# Swapping side chains on a nanobody against an alpha-glucosidase domain

The target was the alpha-glucosidase C-terminal domain-containing protein from Butyrivibrio fibrisolvens.

Target sequence: MFAFTRSYKDSTIICIYNLSKRQQSEFDLSQILTGDEEVLFSGVNGAYQEGGDNPYARDNLDPWSFYILVR

Starting nanobody, numbered sequentially along the chain: EVQLQASGGGLVQPGGSLRLSCAASGITFSLLVMSWYRQAPGKQREVVATILSQGPTGYQDSVEGRFTISRDMAKNTVYLQMNSLKPEDTAVYFCNAIYIGRSVYPYWGQGTQVTVSS

All structures and binding effects here are model predictions, so experiments might show something different.

## 1. I98V+I100D

With I98V+I100D in CDR3, predicted binding dropped. Binder Val98 still touched target Ile68, but Asp100 lost Ile100's packing against target Arg6, Cys15 and Ile68 and its backbone hydrogen bond to Arg6. A carboxylate probably suited this largely nonpolar patch poorly. The starting design remained the running best.

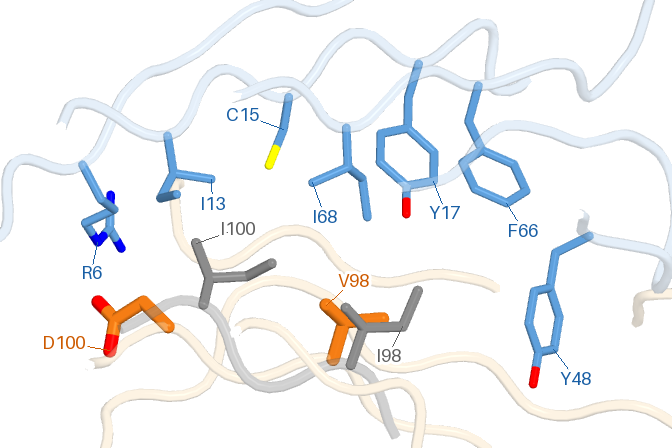
I98V+I100D near target Arg6, Cys15 and Ile68, with old side chains gray, new ones orange and target residues blue. In every panel, a dashed line is a polar contact in that particular model; the text counts only contacts that most of the models share.

## 2. P56Y+G58Y

P56Y+G58Y made the modelled binder stick less tightly. In CDR2, Tyr56 met target Phe2 as proline had, while Tyr58 rested on target Leu19, which glycine had only grazed. Binder Gln54 also reached Phe2. These added contacts did not explain the decline.

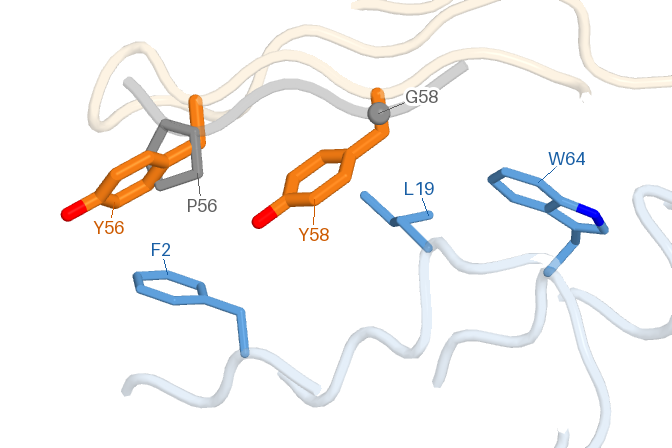
P56Y+G58Y beside target Phe2, Leu19 and Trp64.

## 3. G101K+R102I

When the binder carried G101K+R102I, its predicted affinity fell. Both new residues made backbone hydrogen bonds to target Tyr8, but Arg102's packing on that residue vanished. Binder Val47 and Ile100 also lost their hydrogen bonds to target Gly46 and Arg6, respectively, which may have outweighed the gains.

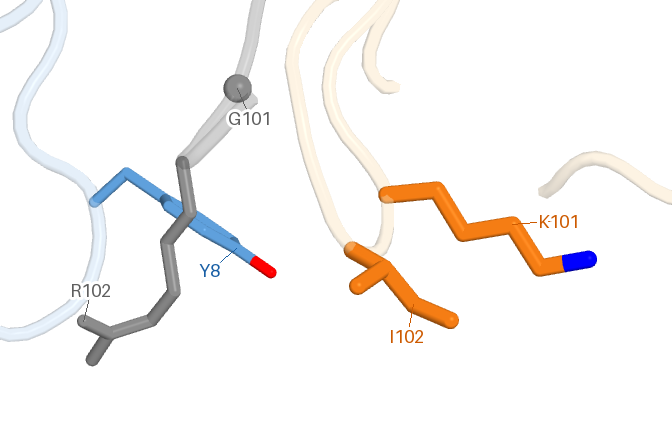
G101K+R102I at target Tyr8, with the old binder overlaid on the new pose.

## 4. S53R+I100T

Relative to the running best, S53R+I100T was predicted to bind worse. Binder Arg53 leaned on target Phe4 but brought a positive charge close to target Arg6. The smaller, polar Thr100 only brushed the surface isoleucine had covered. Either repulsion or lost packing could have been responsible.

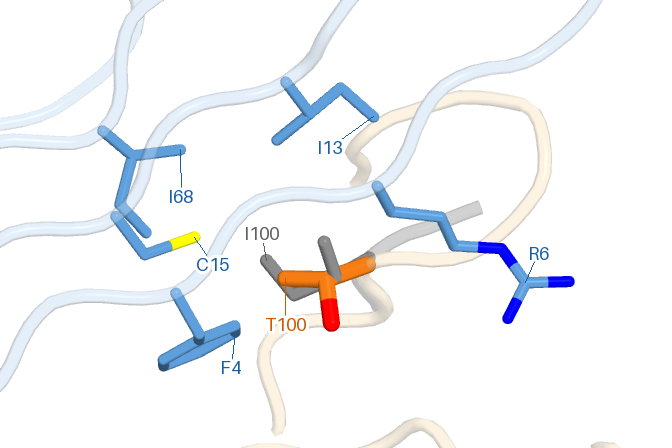
I100T near target Phe4, Arg6 and Cys15.

## 5. G58D+R102N

Computed binding by the G58D+R102N mutant trailed far behind that of the running best. No reliable pose emerged, so the new contacts were unknown. Previously, binder Gly58 had lain near target Leu19 and Trp64, plausibly poor neighbors for a charge, and Arg102 had rested against target Tyr8.

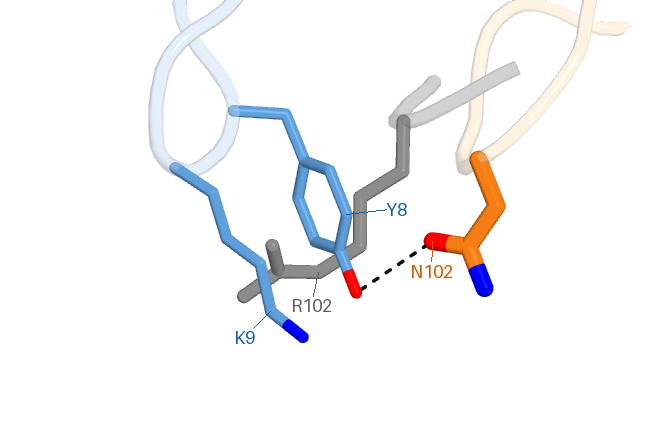
R102N with target Tyr8 and Lys9.

## 6. G58S+P106F

G58S+P106F was tried, and binding dropped sharply, per the model. Binder Ser58 touched target Leu19, and Phe106 reached beyond proline's partner, target Phe41, to Tyr48 and Phe66. Meanwhile, binder Tyr37 lost target Tyr48, and binder Val47 lost target Gly46. The bulky ring may have disturbed these framework contacts.

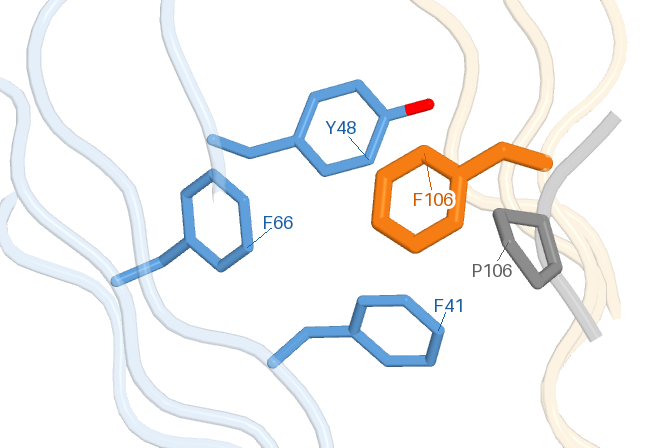
P106F among target Phe41, Tyr48 and Phe66.

## 7. Q54I+I100L

Put simply, Q54I+I100L tightened predicted binding, and this mutant became the running best. Binder Ile54 offered target Phe4 a more hydrophobic partner than glutamine. Leu100 kept target Cys15 and Ile68, packed against Phe4 in place of Arg6, and moved its backbone hydrogen bond from Arg6 to Tyr8. Better nonpolar coverage of Phe4 may have helped, though neither swap was tested alone.

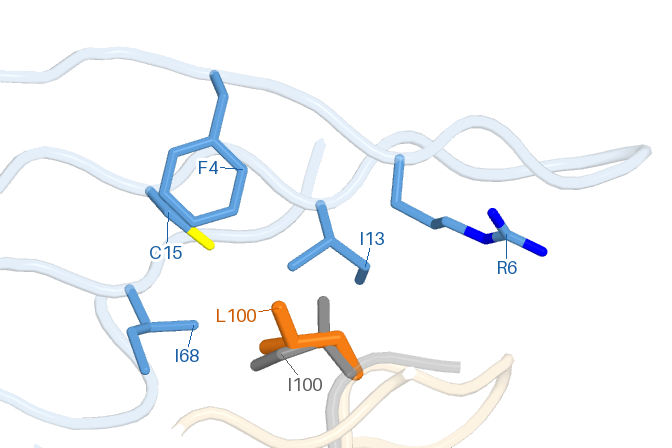
I100L near target Phe4, Arg6, Cys15 and Ile68.

## 8. T57G+P106F

With T57G+P106F in place, expected affinity fell steeply. Binder Gly57 gave up threonine's faint contact with target Leu19. Phe106 spread across target Phe41, Tyr48, Phe66 and Ile68, while binder Leu100 lost target Phe4 and Cys15. Again, a large ring at 106 seemed to gain contacts at other residues' expense.

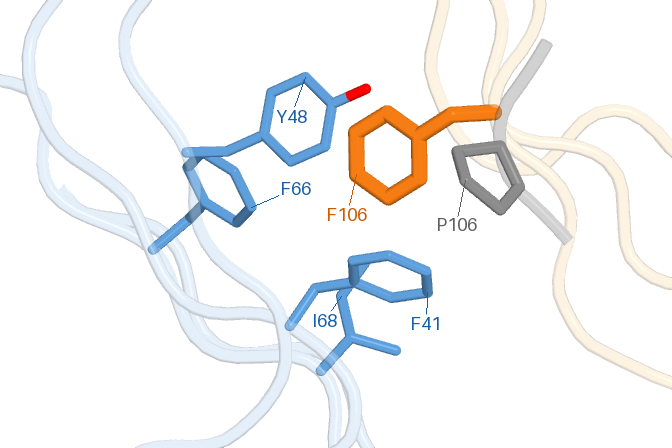
P106F among target Phe41, Tyr48, Phe66 and Ile68.

## 9. T50M+V104W

Against the running best, T50M+V104W bound far worse in the model. Binder Met50 added target Trp64 to its Leu19 contact, whereas Trp104 merely kept valine's partners, target Ile13, Leu40 and Phe41. Binder Leu100 gained other packing but lost target Phe4 and its hydrogen bond to Tyr8, suggesting that the extra bulk shifted CDR3.

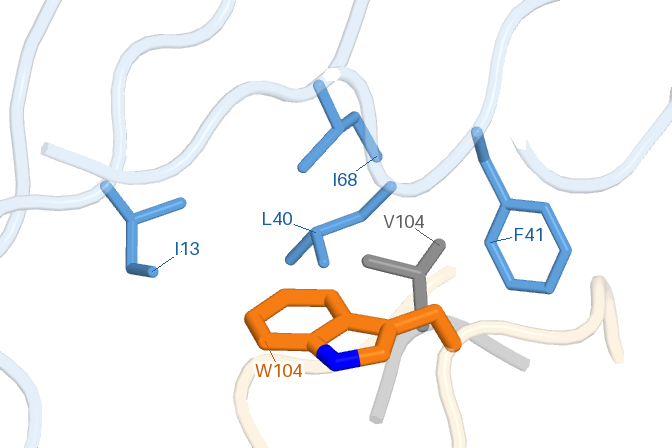
V104W near target Ile13, Leu40 and Phe41, with the old binder overlaid on the new pose.

## 10. P56K+P106D

Predicted binding by the P56K+P106D mutant surpassed that of the running best, and both swaps were kept. Binder Lys56 stayed against target Phe2. Asp106 retained target Phe41 and added packing and a hydrogen bond with Tyr48, while binder Asn96 and Ile98 gained Tyr48 and Phe41, respectively. These gains apparently outweighed placing Asp106 near the like-charged target Glu50.

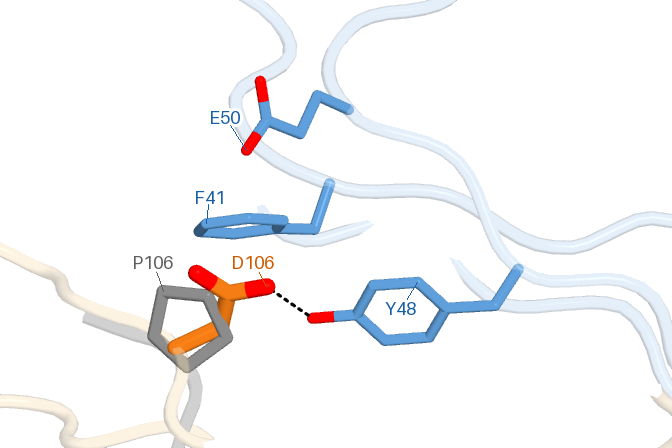
P106D beside target Phe41, Tyr48 and Glu50.

## 11. I54T+I98G

On trying I54T+I98G, the model showed a large drop in binding. Binder Ile98 had nestled among target Phe41, Tyr48, Phe66 and Ile68, but glycine made no lasting contact. Thr54 left target Phe4, and the binder docked differently. Stripping away both hydrophobic side chains probably removed anchors for the earlier pose.

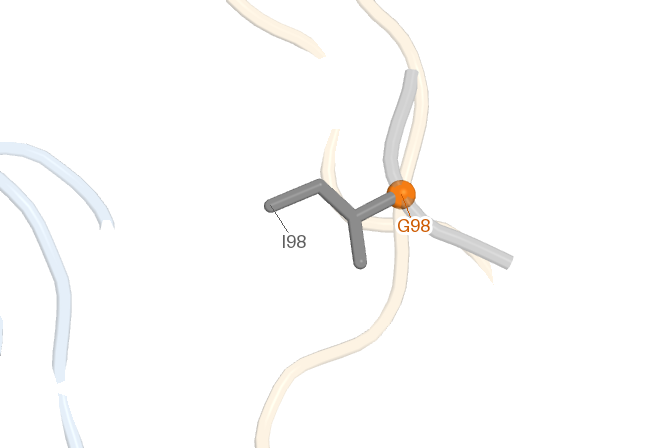
I98G with the old binder overlaid on the new pose and no target residue near enough to draw.

## 12. T50V+G101K

T50V+G101K loosened the binder's predicted hold on the target. Val50 touched target Leu19 as threonine had, and Lys101, like glycine, only skimmed target Tyr8. The cost may have been indirect: despite some gains elsewhere, binder Tyr37 lost target Tyr48, and binder Val47 lost its backbone hydrogen bond to target Gly46, as in the earlier G101K mutant.

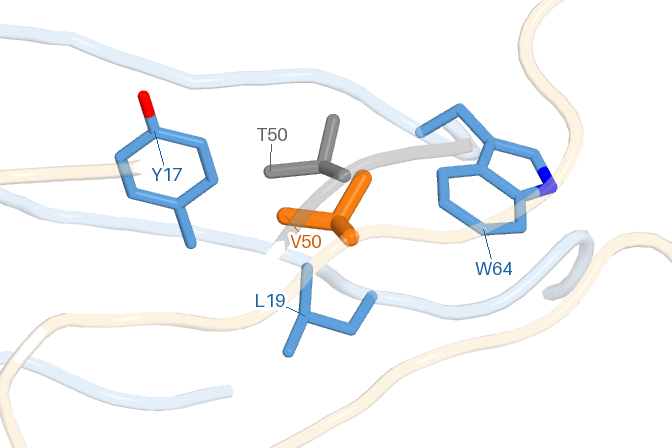
T50V near target Tyr17, Leu19 and Trp64.

## 13. G58L+L100E

Once the binder carried G58L+L100E, its computed affinity fell greatly. The pose was too uncertain to read contacts from. Glu100 may have put a charge where leucine had covered target Phe4, Cys15 and Ile68, and Leu58 added bulk where glycine had sat near target Leu19.

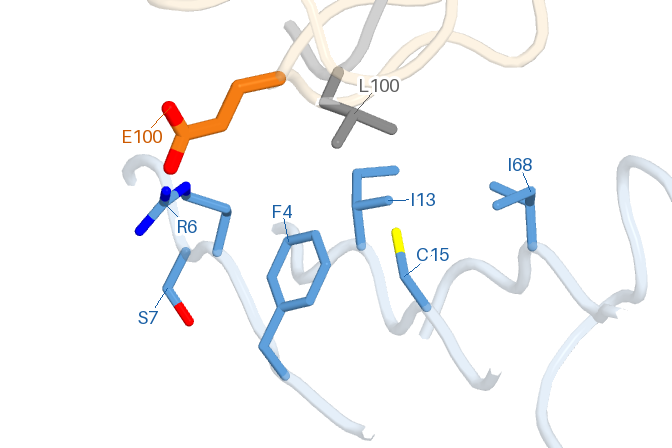
L100E with target Phe4, Arg6, Cys15 and Ile68.

## 14. I54F+L100F

Compared with the running best, I54F+L100F was expected to bind much worse. Binder Phe54 added target Phe2 to its Phe4 contact. Phe100 traded target Phe4 for Ile13, and its backbone hydrogen bond returned to Arg6. Binder Asn96 and Ile98 lost their recently gained contacts, so the rings may have fitted less well than branched chains.

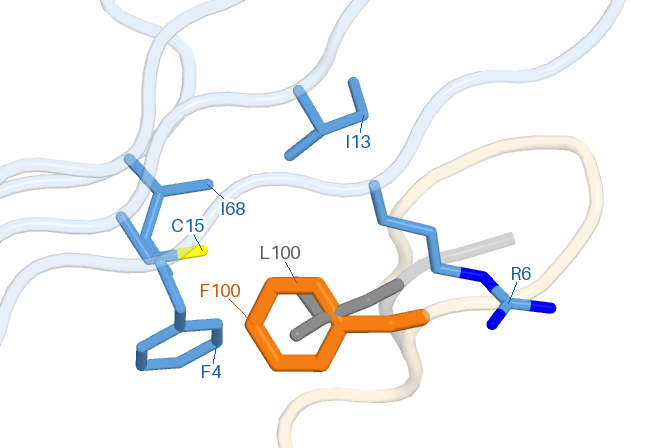
L100F near target Arg6, Ile13, Cys15 and Ile68.

## 15. V33D+Y59L

Modelled binding by the V33D+Y59L mutant exceeded that of the running best, which it replaced. In CDR1, Asp33 preserved valine's packing against target Tyr17 and added a hydrogen bond to it. Binder Leu59, like tyrosine before it, hardly met the target. Tyrosine's hydroxyl pairs well with a carboxylate, so the new bond was a plausible cause, although Y59L may have contributed.

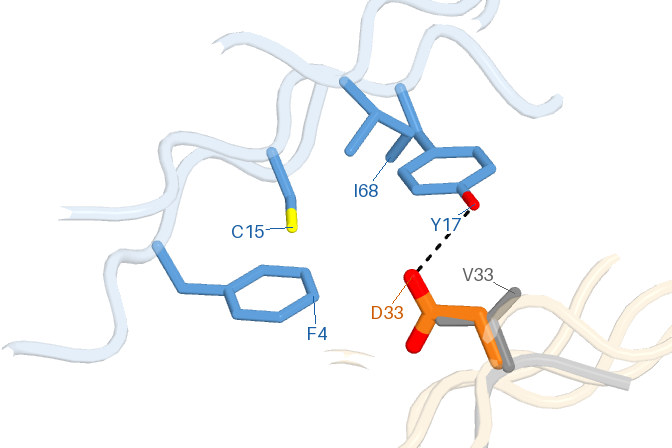
V33D beside target Tyr17, with Phe4, Cys15 and Ile68.

## 16. V104T+Y105Q

With V104T+Y105Q, binding held roughly steady, per the model, and the swaps were not kept. Binder Thr104 retained target Leu40 but lost Ile13 and Phe41, while position 105 still only grazed Phe41. Set beside the tryptophan mutant, this hinted that size mattered more than strict hydrophobicity at 104.

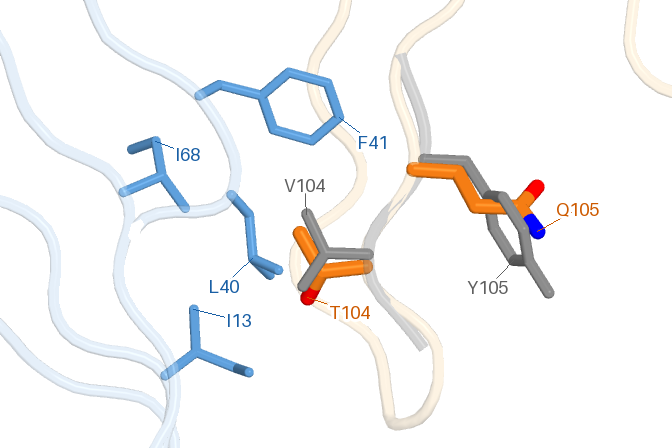
V104T+Y105Q near target Ile13, Leu40 and Phe41.

## 17. L31F+L100F

L31F+L100F made the binder stick far less tightly in the prediction. Phe31 lost leucine's contact with target Arg6, and Phe100 again gave up target Phe4 and the hydrogen bond to Tyr8. The salt bridge from binder Asp61 to target Lys21 also broke. The repeated decline pointed to a poor fit for phenylalanine at 100, without isolating it.

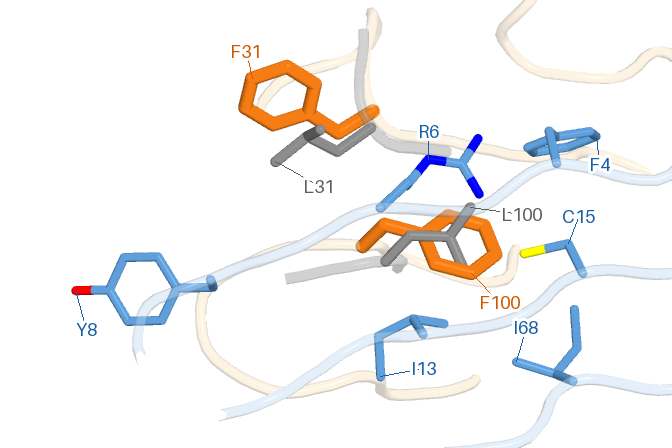
L31F+L100F near target Phe4, Arg6, Tyr8 and Ile13.

## What this target wants from a binder

The best design combined Q54I+I100L, P56K+P106D and V33D+Y59L, and was predicted to bind far better than the starting nanobody.

Final sequence: EVQLQASGGGLVQPGGSLRLSCAASGITFSLLDMSWYRQAPGKQREVVATILSIGKTGLQDSVEGRFTISRDMAKNTVYLQMNSLKPEDTAVYFCNAIYLGRSVYDYWGQGTQVTVSS

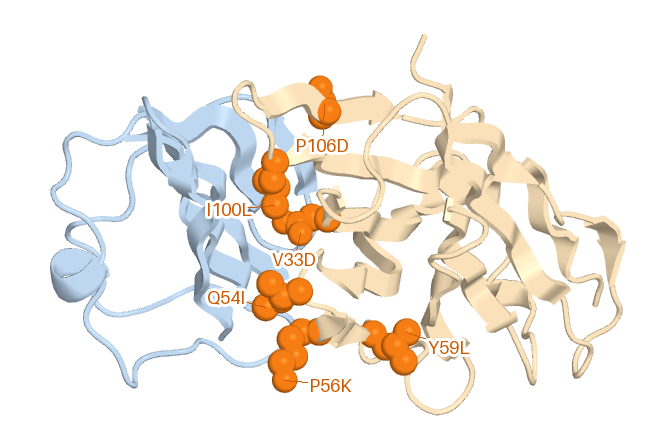
The final complex, with the target pale blue, the binder pale orange and side chains that differ from the start as orange spheres.

The predictions favored branched hydrophobic side chains on the target's strands: binder Ile54 and Leu100 over target Phe4, and binder Ile98 among target Phe41, Tyr48, Phe66 and Ile68. They also favored short hydrogen-bond acceptors, with binder Asp33 and Asp106 facing target Tyr17 and Tyr48. Binder position 104 accepted compact valine or threonine, and 56 accepted lysine. The binder's unchanged Tyr37, Val47, Leu52, Asp61, Arg102 and Trp108 supplied further contacts.

The predictions disfavored mutants with large aromatics at binder positions 100, 104 or 106, polar or acidic residues at 100, smaller ones at 98, or any tested replacement of Gly58, Gly101 or Arg102. Because swaps came in pairs, these preferences remained inferences. Overall, the model favored adding contacts where the existing packing and framework interactions survived.